# Mutations in a minibinder against a Vibrionaceae structural protein

Target, a structural protein from Vibrionaceae: MANILDQVATPKGIRNNNPGNIEDNGTPWRGRIGDDGRFIIFDKPENGIRAIARTLDTYNNKYGINTLERIISRWAPPSENNTDAYIAHAESALKISRYTPIGEQHKAALIKVIIKHENGQQPYSDKVIYDGIAAA

Starting binder: QEEEEEEKNPYSRSGLSEEEYEDLEKLTKSEKKFINDEFNRLFPILAKNTSSDKYRLVKRKFYKKMTKRILRRKAQ

Modelled complex:
């Protein structure tokens, strides 16, 4: 019997439990167990999601960055990304203008957009998403 | 608590320095559009593969050069 699934390549971010594709720059993230030469590998997905949430918190709390345009311009800067396409994805998914300030009530939805954009899929249950946010 | 302080590093996602982020924030929307259009014109093959490491590396170098040039002219 042939394999029911020809090996469907799991996106690297999902394999690494790092669905934000956070680069290894020496920051001692909770749950870091290694790296793949560029990106951090986390011990479980909640800690990878926690890292996304902590980064968003820092943007808001330290820099006053709280709109989709400003958040995504820092998260995925135009010097390395198609930033406008990323912002448009978030606007469409959240049904919010890129200029509208967002808050805690939008965090889970924004994290889901980030995961979908980075990996092409968002495979995590709401429990995993919210556990990661709560850990931040 | 010191563990949480270390995890607050705002530069961890992309590897850009704080200075690089600050410089990018000084650019207007039209200046960013100009740089993006020039990149796509000069590197059309790379522009088709926006997820590759080479795209990110080459684009970062190009953006840094163009940003410095634009900001220098503004300071005149």
């Amino acid at each position: 019997m042939a394999n029911i699934l020809d090996q469907v390549a799991t996106p690297k971010g999902i394999r690494n439990n790092n669905p934000g594709n956070i680069e290894d720059n020496g920051t001692p993230w909770r749950g870091r167990i290694g790296d793949d030469g560029r990106f951090i590998i986390f011990d479980k997905p909640e800690n990878g999601i926690r890292a996304i949430a902590r980064t968003l918190d820092t943007y808001n709390n330290k820099y006053g960055i709280n709109t989709l345009e400003r958040i995504i311009s820092r998260w995925a800067p135009p010097s390395e990304n198609n930033t406008d396409a990323y912002i448009a994805h978030a606007e469409s998914a959240l049904k919010i203008s890129r200029y509208t300030p967002i808050g805690e009530q939008h965090k889970a939805a924004l994290i889901k957009v980030i995961i979908k954009h980075e990996n092409g899929q968002q495979p995590y249950s709401d429990k995993v998403i919210y556990d990661g946010i709560a850990a931040a | 608590q010191e563990e949480e302080e270390e995890e607050k590093n705002p530069y961890s996602r992309s590897g850009l320095s704080e200075e690089e982020y600050e410089d990018l924030e000084k650019l207007t929307k039209s200046e960013k559009k100009f740089i993006n259009d020039e990149f796509n014109r000069l590197f059309p093959i790379l522009a088709k593969n926006t997820s590759s490491d080479k795209y990110r590396l080459v684009k970062r170098k190009f953006y840094k050069k163009m940003t410095k040039r634009i900001l220098r002219r503004k300071a005149q």

All structures and binding outcomes reported here were predicted computationally rather than measured.

## Binder helix 1 and the following loop

Step 1 introduced p.Lys8Arg and p.Tyr21Phe into the starting binder, the initial baseline. Lys8 grazed target Arg54 and Thr58, while Tyr21 lay against target Arg74 and Pro77, hydrogen-bonding to the Arg74 backbone. The variant was predicted to be neutral for binding and was not kept. In a shifted pose, Arg8 reached target Thr27 and Phe21, lacking the hydroxyl, kept only its Arg74 packing. New salt bridges from binder Glu2 may have compensated.

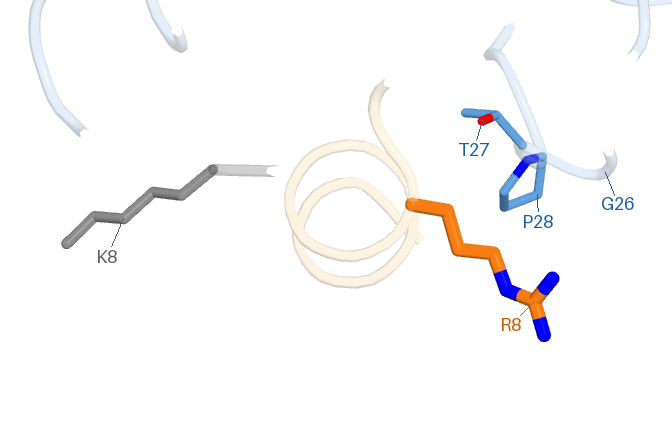
Overlay of p.Lys8Arg (old side chain gray, new orange) beside target Gly26, Thr27 and Pro28 (blue). Here and below, any dashes link polar atoms that lie close in one sampled model; only those that persist from model to model count as bonds in the text.

Step 2 combined p.Arg13Ile and p.Tyr55Thr. Arg13 rested on target Ile22 and Trp75, hydrogen-bonded to the Glu23 and Trp75 backbones and formed a salt bridge with Glu118. Binder Tyr55 touched target Asn81. The pair seemed to hurt predicted binding, and no reliable pose emerged. Losing either the charge or the ring could have contributed.

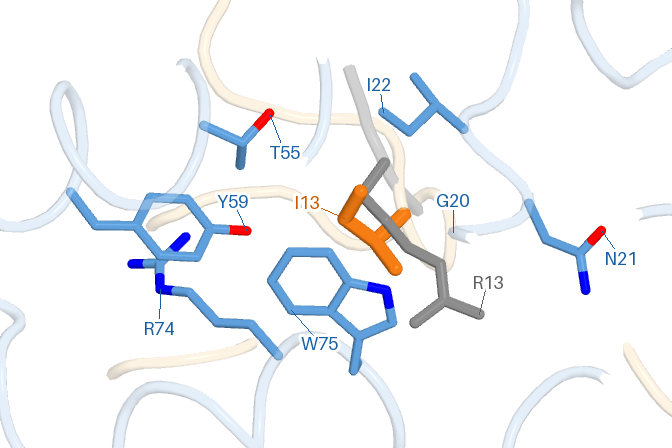
p.Arg13Ile near target Ile22, Tyr59 and Trp75.

Step 3 made p.Arg13Phe and p.Tyr21Leu, replacing the partners of target Glu118 and Arg74. Predicted affinity fell far below the baseline, and the binder's placement was uncertain. Neither hydrophobic replacement could supply its predecessor's side-chain hydrogen bonds, a possible cause.

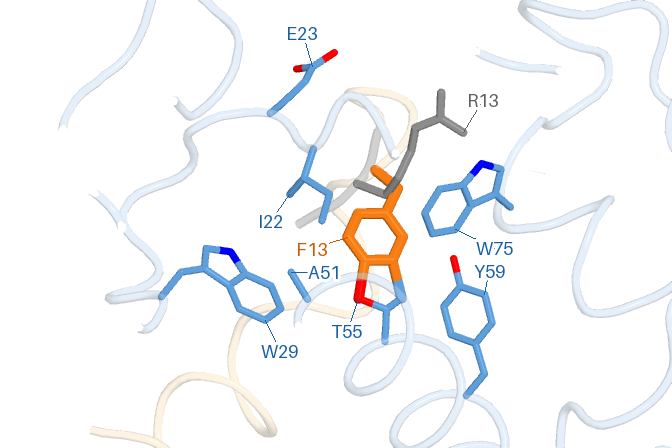
p.Arg13Phe near target Ile22, Tyr59 and Trp75.

Step 4 tested p.Glu6Met and p.Lys8Asp. Glu6 lay on target Pro28, and Lys8 only brushed the target. The result was essentially unaltered binding in the model. Asp8 formed salt bridges with target Arg50 and Arg54, as suits an acid facing a basic patch. Met6 made little contact, however, and binder Glu25 lost its bridge to target Arg74, perhaps cancelling any gain.

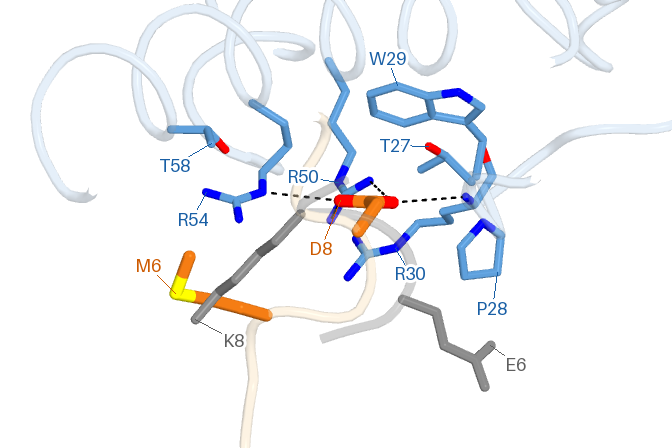
p.Lys8Asp and p.Glu6Met near target Trp29, Arg50 and Arg54.

## Binder helices 1 and 5

Step 5 paired p.Glu7Asp with p.Tyr63His. Glu7 contacted target Trp29 and Arg30 and bridged to Arg50, while binder Tyr63 covered target Pro78 and Ser79. The computed verdict was neutral. Asp7 had no lasting contact and His63 kept only Ser79, but new polar contacts from binder Arg56 and Arg60 possibly offset this.

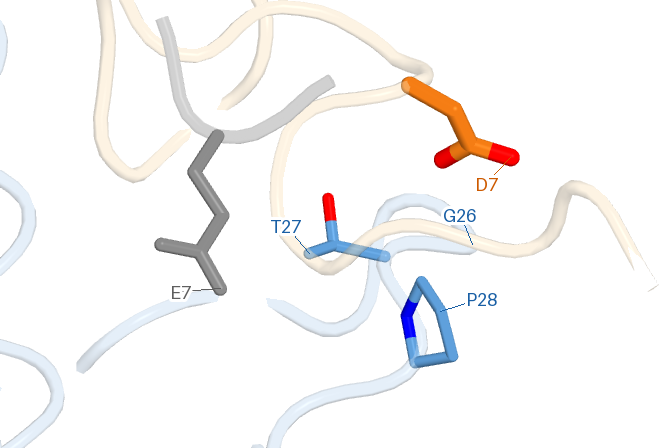
Overlay of p.Glu7Asp beside target Gly26, Thr27 and Pro28.

Step 6 applied p.Glu3Met and p.Glu7Lys, removing an acid that skimmed target Arg30 and another that paired with Arg50. These mutations seemed to do little to predicted binding. Neither new residue engaged the target, but binder Glu2 reached target Arg30 and Arg54, suggesting that neighboring acids could substitute for one another.

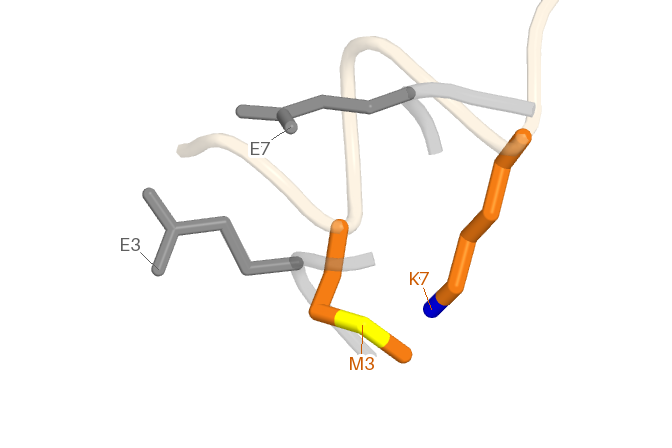
Overlay of p.Glu7Lys and p.Glu3Met, with no target residue near enough to draw.

Step 7 introduced p.Asp53Tyr and p.Tyr63Met. Asp53 scarcely met target Arg38, and binder Tyr63 lay over target Pro78 and Ser79. Expected affinity diminished relative to the baseline, with no dependable pose. Flexible methionine may have suited that surface less than a ring, although Tyr53 could equally have been responsible.

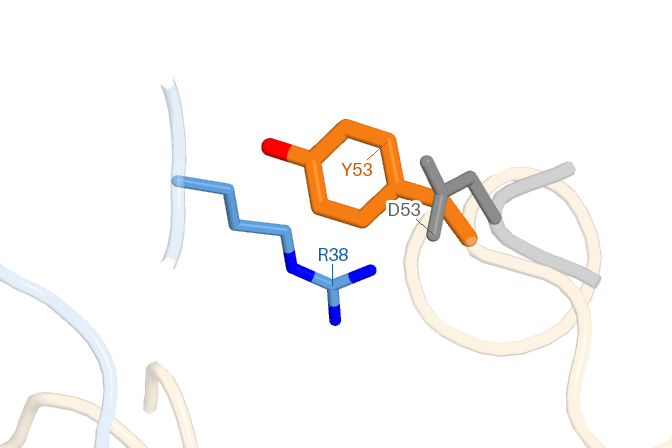
p.Asp53Tyr superposed on the baseline pose, near target Arg38.

## The binder's Arg13 loop and helix 5

Step 8 combined p.Arg13Ser and p.Arg60Lys. Arg13 paired with target Glu118, while Arg60 bridged to target Glu80 and shared a backbone hydrogen bond with Ser79. The pair produced weaker predicted binding and no trustworthy pose. Since lysine preserved the charge, truncating Arg13 was the likelier cause in this background.

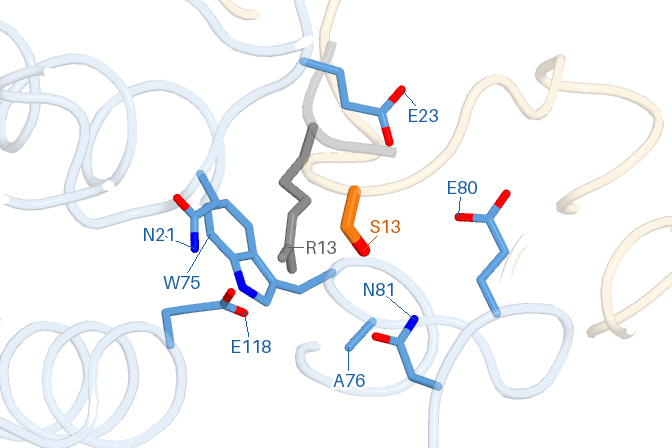
p.Arg13Ser superposed on the baseline pose, near target Glu23, Trp75 and Glu118.

Step 9 made p.Arg13Gln, at the contact with target Trp75 and Glu118, and p.Asn36Met, at a residue marginally touching target Pro78. The variant was predicted to be strongly destabilizing for binding and could not be placed reliably. Glutamine can donate hydrogen bonds but cannot form a salt bridge, which may have mattered.

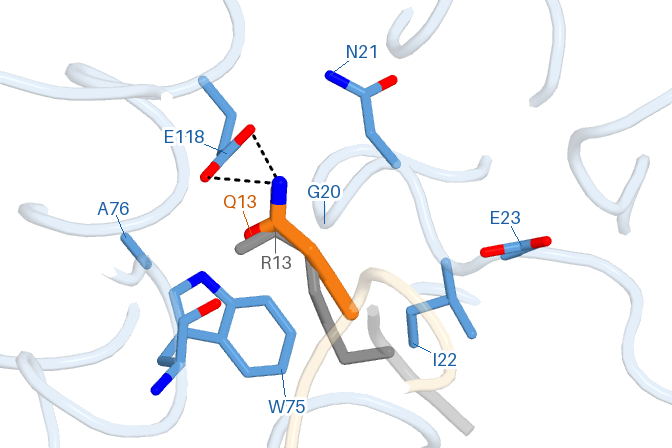
p.Arg13Gln near target Ile22, Trp75 and Glu118.

Step 10 brought together p.Thr28Ser, p.Thr50Asp and p.Tyr63Trp. Neither threonine held a steady contact, whereas binder Tyr63 covered target Pro78 and Ser79. The mutations seemed to help predicted binding, and all three entered the baseline. Ser28 stayed unengaged, Asp50 hydrogen-bonded to target Asn82, and Trp63 kept the tyrosine's partners. Binder Glu5 also gained a bridge to target Arg50. The added polar contacts and broader ring were plausible contributors, but none was isolated.

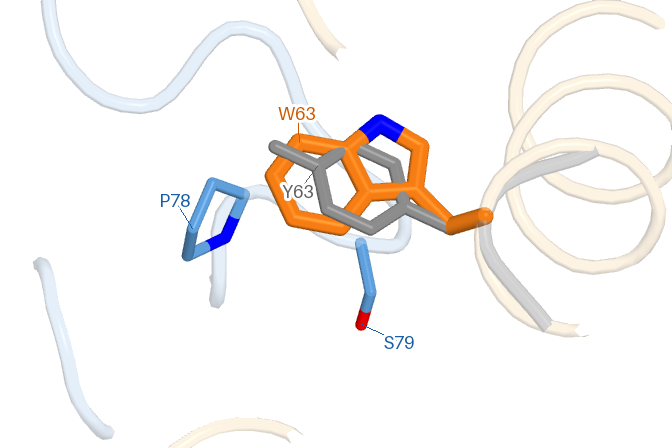
Overlay of p.Tyr63Trp against target Pro78 and Ser79.

Step 11 repeated p.Arg13Ser and p.Arg60Lys on this baseline, where the arginines still paired with target Glu118 and Glu80. Predicted affinity was roughly retained, and the pair was not adopted. The pose shifted, Ser13 touched only target Trp75, and Lys60 preserved the arginine's contacts. The step 10 mutations may have reduced dependence on Arg13.

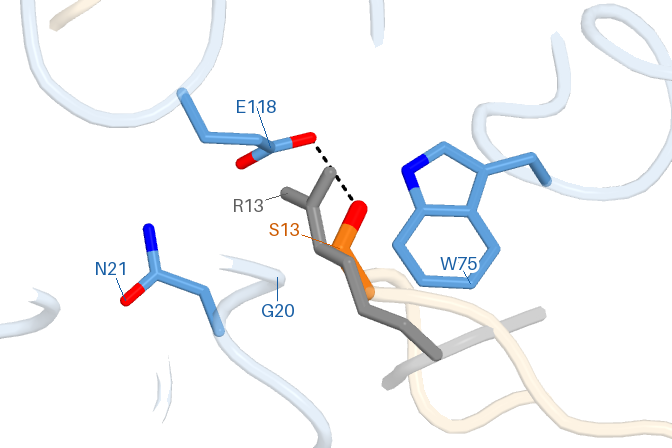
Overlay of p.Arg13Ser near target Asn21, Trp75 and Glu118.

Step 12 tested p.Ser12Trp and p.Arg13Met. Ser12 lightly touched target Arg74 and Pro77, and Arg13 held its network around target Trp75. The model gave much weaker binding and no credible pose. Because serine had been tolerated at position 13, charge loss alone seemed an insufficient explanation, and bulky Trp12 may have disturbed the loop.

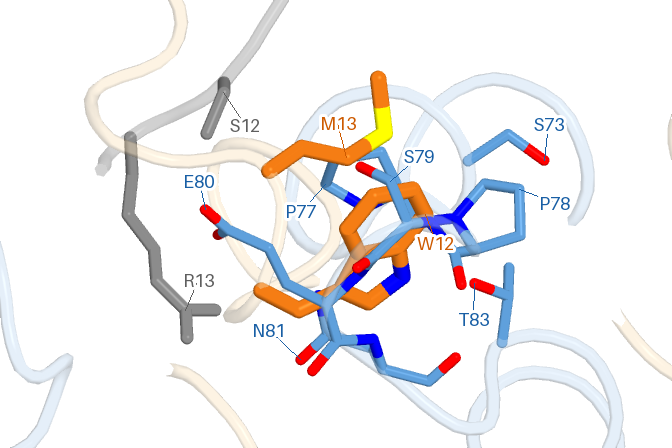
p.Arg13Met and p.Ser12Trp superposed on the baseline pose, near target Pro77, Ser79 and Glu80.

Step 13 introduced p.Glu6Leu and p.Arg60Tyr. Glu6 by then only grazed target Lys62, while Arg60 engaged target Ser79 and Glu80. The variant was predicted to stabilize binding and became the baseline. Leu6 settled against target Trp29 and Arg54. Tyr60 gave up the salt bridge but kept the Ser79 backbone bond and Glu80 packing, suggesting that positive charge was dispensable there.

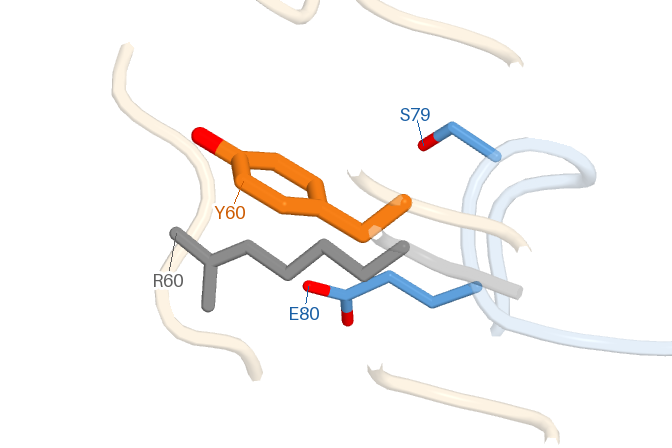
p.Arg60Tyr beside target Ser79 and Glu80.

## The binder's amino terminus and the contacts with target Pro77 to Glu80

Step 14 applied p.Glu3Asp and the reversion p.Leu6Glu. Glu3 had bridged to target Arg54, and Leu6 lay on target Trp29 and Arg54. The pair seemed to help in the prediction and was carried forward. Neither new residue made much contact, but binder Glu2 bridged to target Arg30 and binder Glu5 returned to target Trp29 and Arg30. The acidic segment may have found a better register, and Leu6 was evidently not needed.

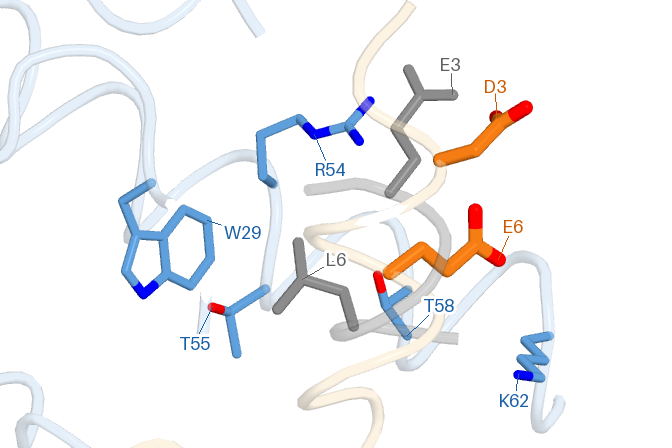
p.Leu6Glu and p.Glu3Asp near target Trp29, Arg54 and Lys62.

Step 15 combined p.Glu4Phe and p.Leu16His, whose original residues rested on target Pro28 and Pro77, respectively. Computed affinity dropped sharply from the baseline. Phe4 made no persistent contact, and His16 left Pro77 to hydrogen-bond with target Glu80. Binder Glu2 also lost its bridge to target Arg30, and binder Tyr21 its bond to target Arg74. These losses probably outweighed the new bond.

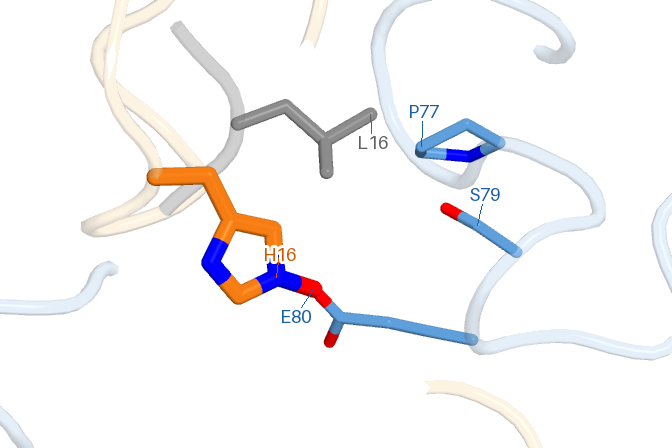
p.Leu16His near target Pro77, Ser79 and Glu80.

Step 16 made p.Glu2Leu and p.Glu5Ser, removing salt bridges from Glu2 to target Arg30 and from Glu5 to target Arg50 and Arg54. Modelled binding was about the same, and the baseline stood. Leu2 touched target Arg30 and Ser5 target Pro28. Binder Glu6 took over contacts with target Thr27, Trp29 and Arg30, again suggesting redundancy among the acids.

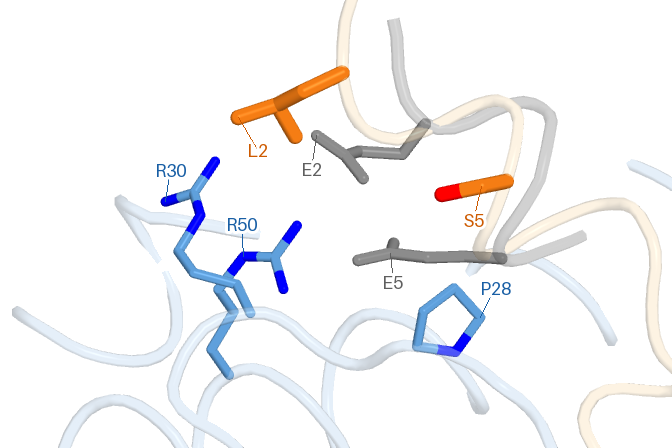
Overlay of p.Glu5Ser and p.Glu2Leu near target Pro28, Arg30 and Arg50.

Step 17 introduced p.Gln1Asp, p.Leu24Phe and p.Trp63Leu. Gln1 hardly reached target Arg30, Leu24 touched target Ser79, and Trp63 covered target Pro78 and Ser79 while hydrogen-bonding to the Pro78 backbone. The variant was predicted to be markedly destabilizing for binding, leaving its pose unresolved. Loss of the indole or crowding by Phe24 could have been responsible.

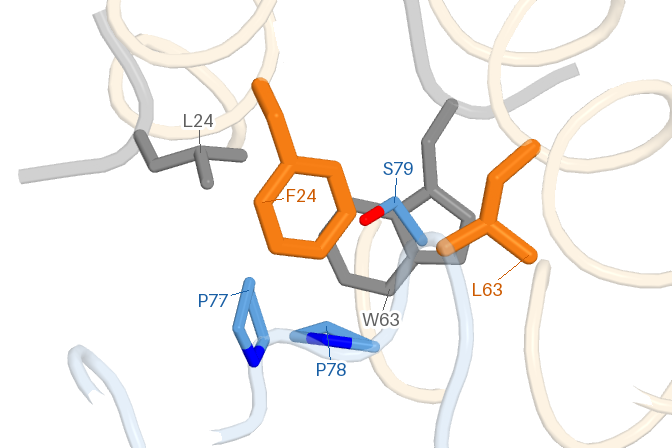
p.Trp63Leu and p.Leu24Phe near target Pro77, Pro78 and Ser79.

## The interface as a whole

The best design was the step 14 baseline: QEDEEEEKNPYSRSGLSEEEYEDLEKLSKSEKKFINDEFNRLFPILAKNDSSDKYRLVKYKFWKKMTKRILRRKAQ

It carried p.Glu3Asp, p.Thr28Ser, p.Thr50Asp, p.Arg60Tyr and p.Tyr63Trp. Its interface was modelled with confidence, and its predicted binding was far better than that of the starting binder.

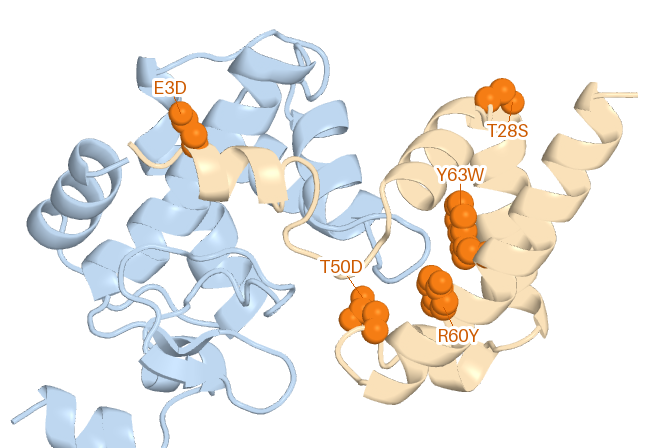
The final complex, with the target pale blue, the binder pale orange and side chains differing from the start as orange spheres.

The predictions favored close packing along target Pro77 to Asn82, supplied by binder Leu16, Tyr21, Leu24, Tyr55, Tyr60 and Trp63, with hydrogen bonds from binder Asp50 and Lys59. Position 63 appeared to need a ring, whereas position 60 accepted basic or aromatic side chains. Arginine was the preferred residue at binder position 13, facing target Trp75 and Glu118, although serine was tolerated in one background. Target Arg30, Arg50 and Arg54 suited an acidic amino terminus whose individual acids were largely interchangeable, and target Arg74 paired with binder Glu25.

The predictions disfavored variants with hydrophobic residues or glutamine at binder position 13, nonaromatic residues at 63, tryptophan at 12, histidine at 16 or phenylalanine at 4 or 24. Each was tested alongside other mutations, so these cautions apply most firmly to the combinations tried.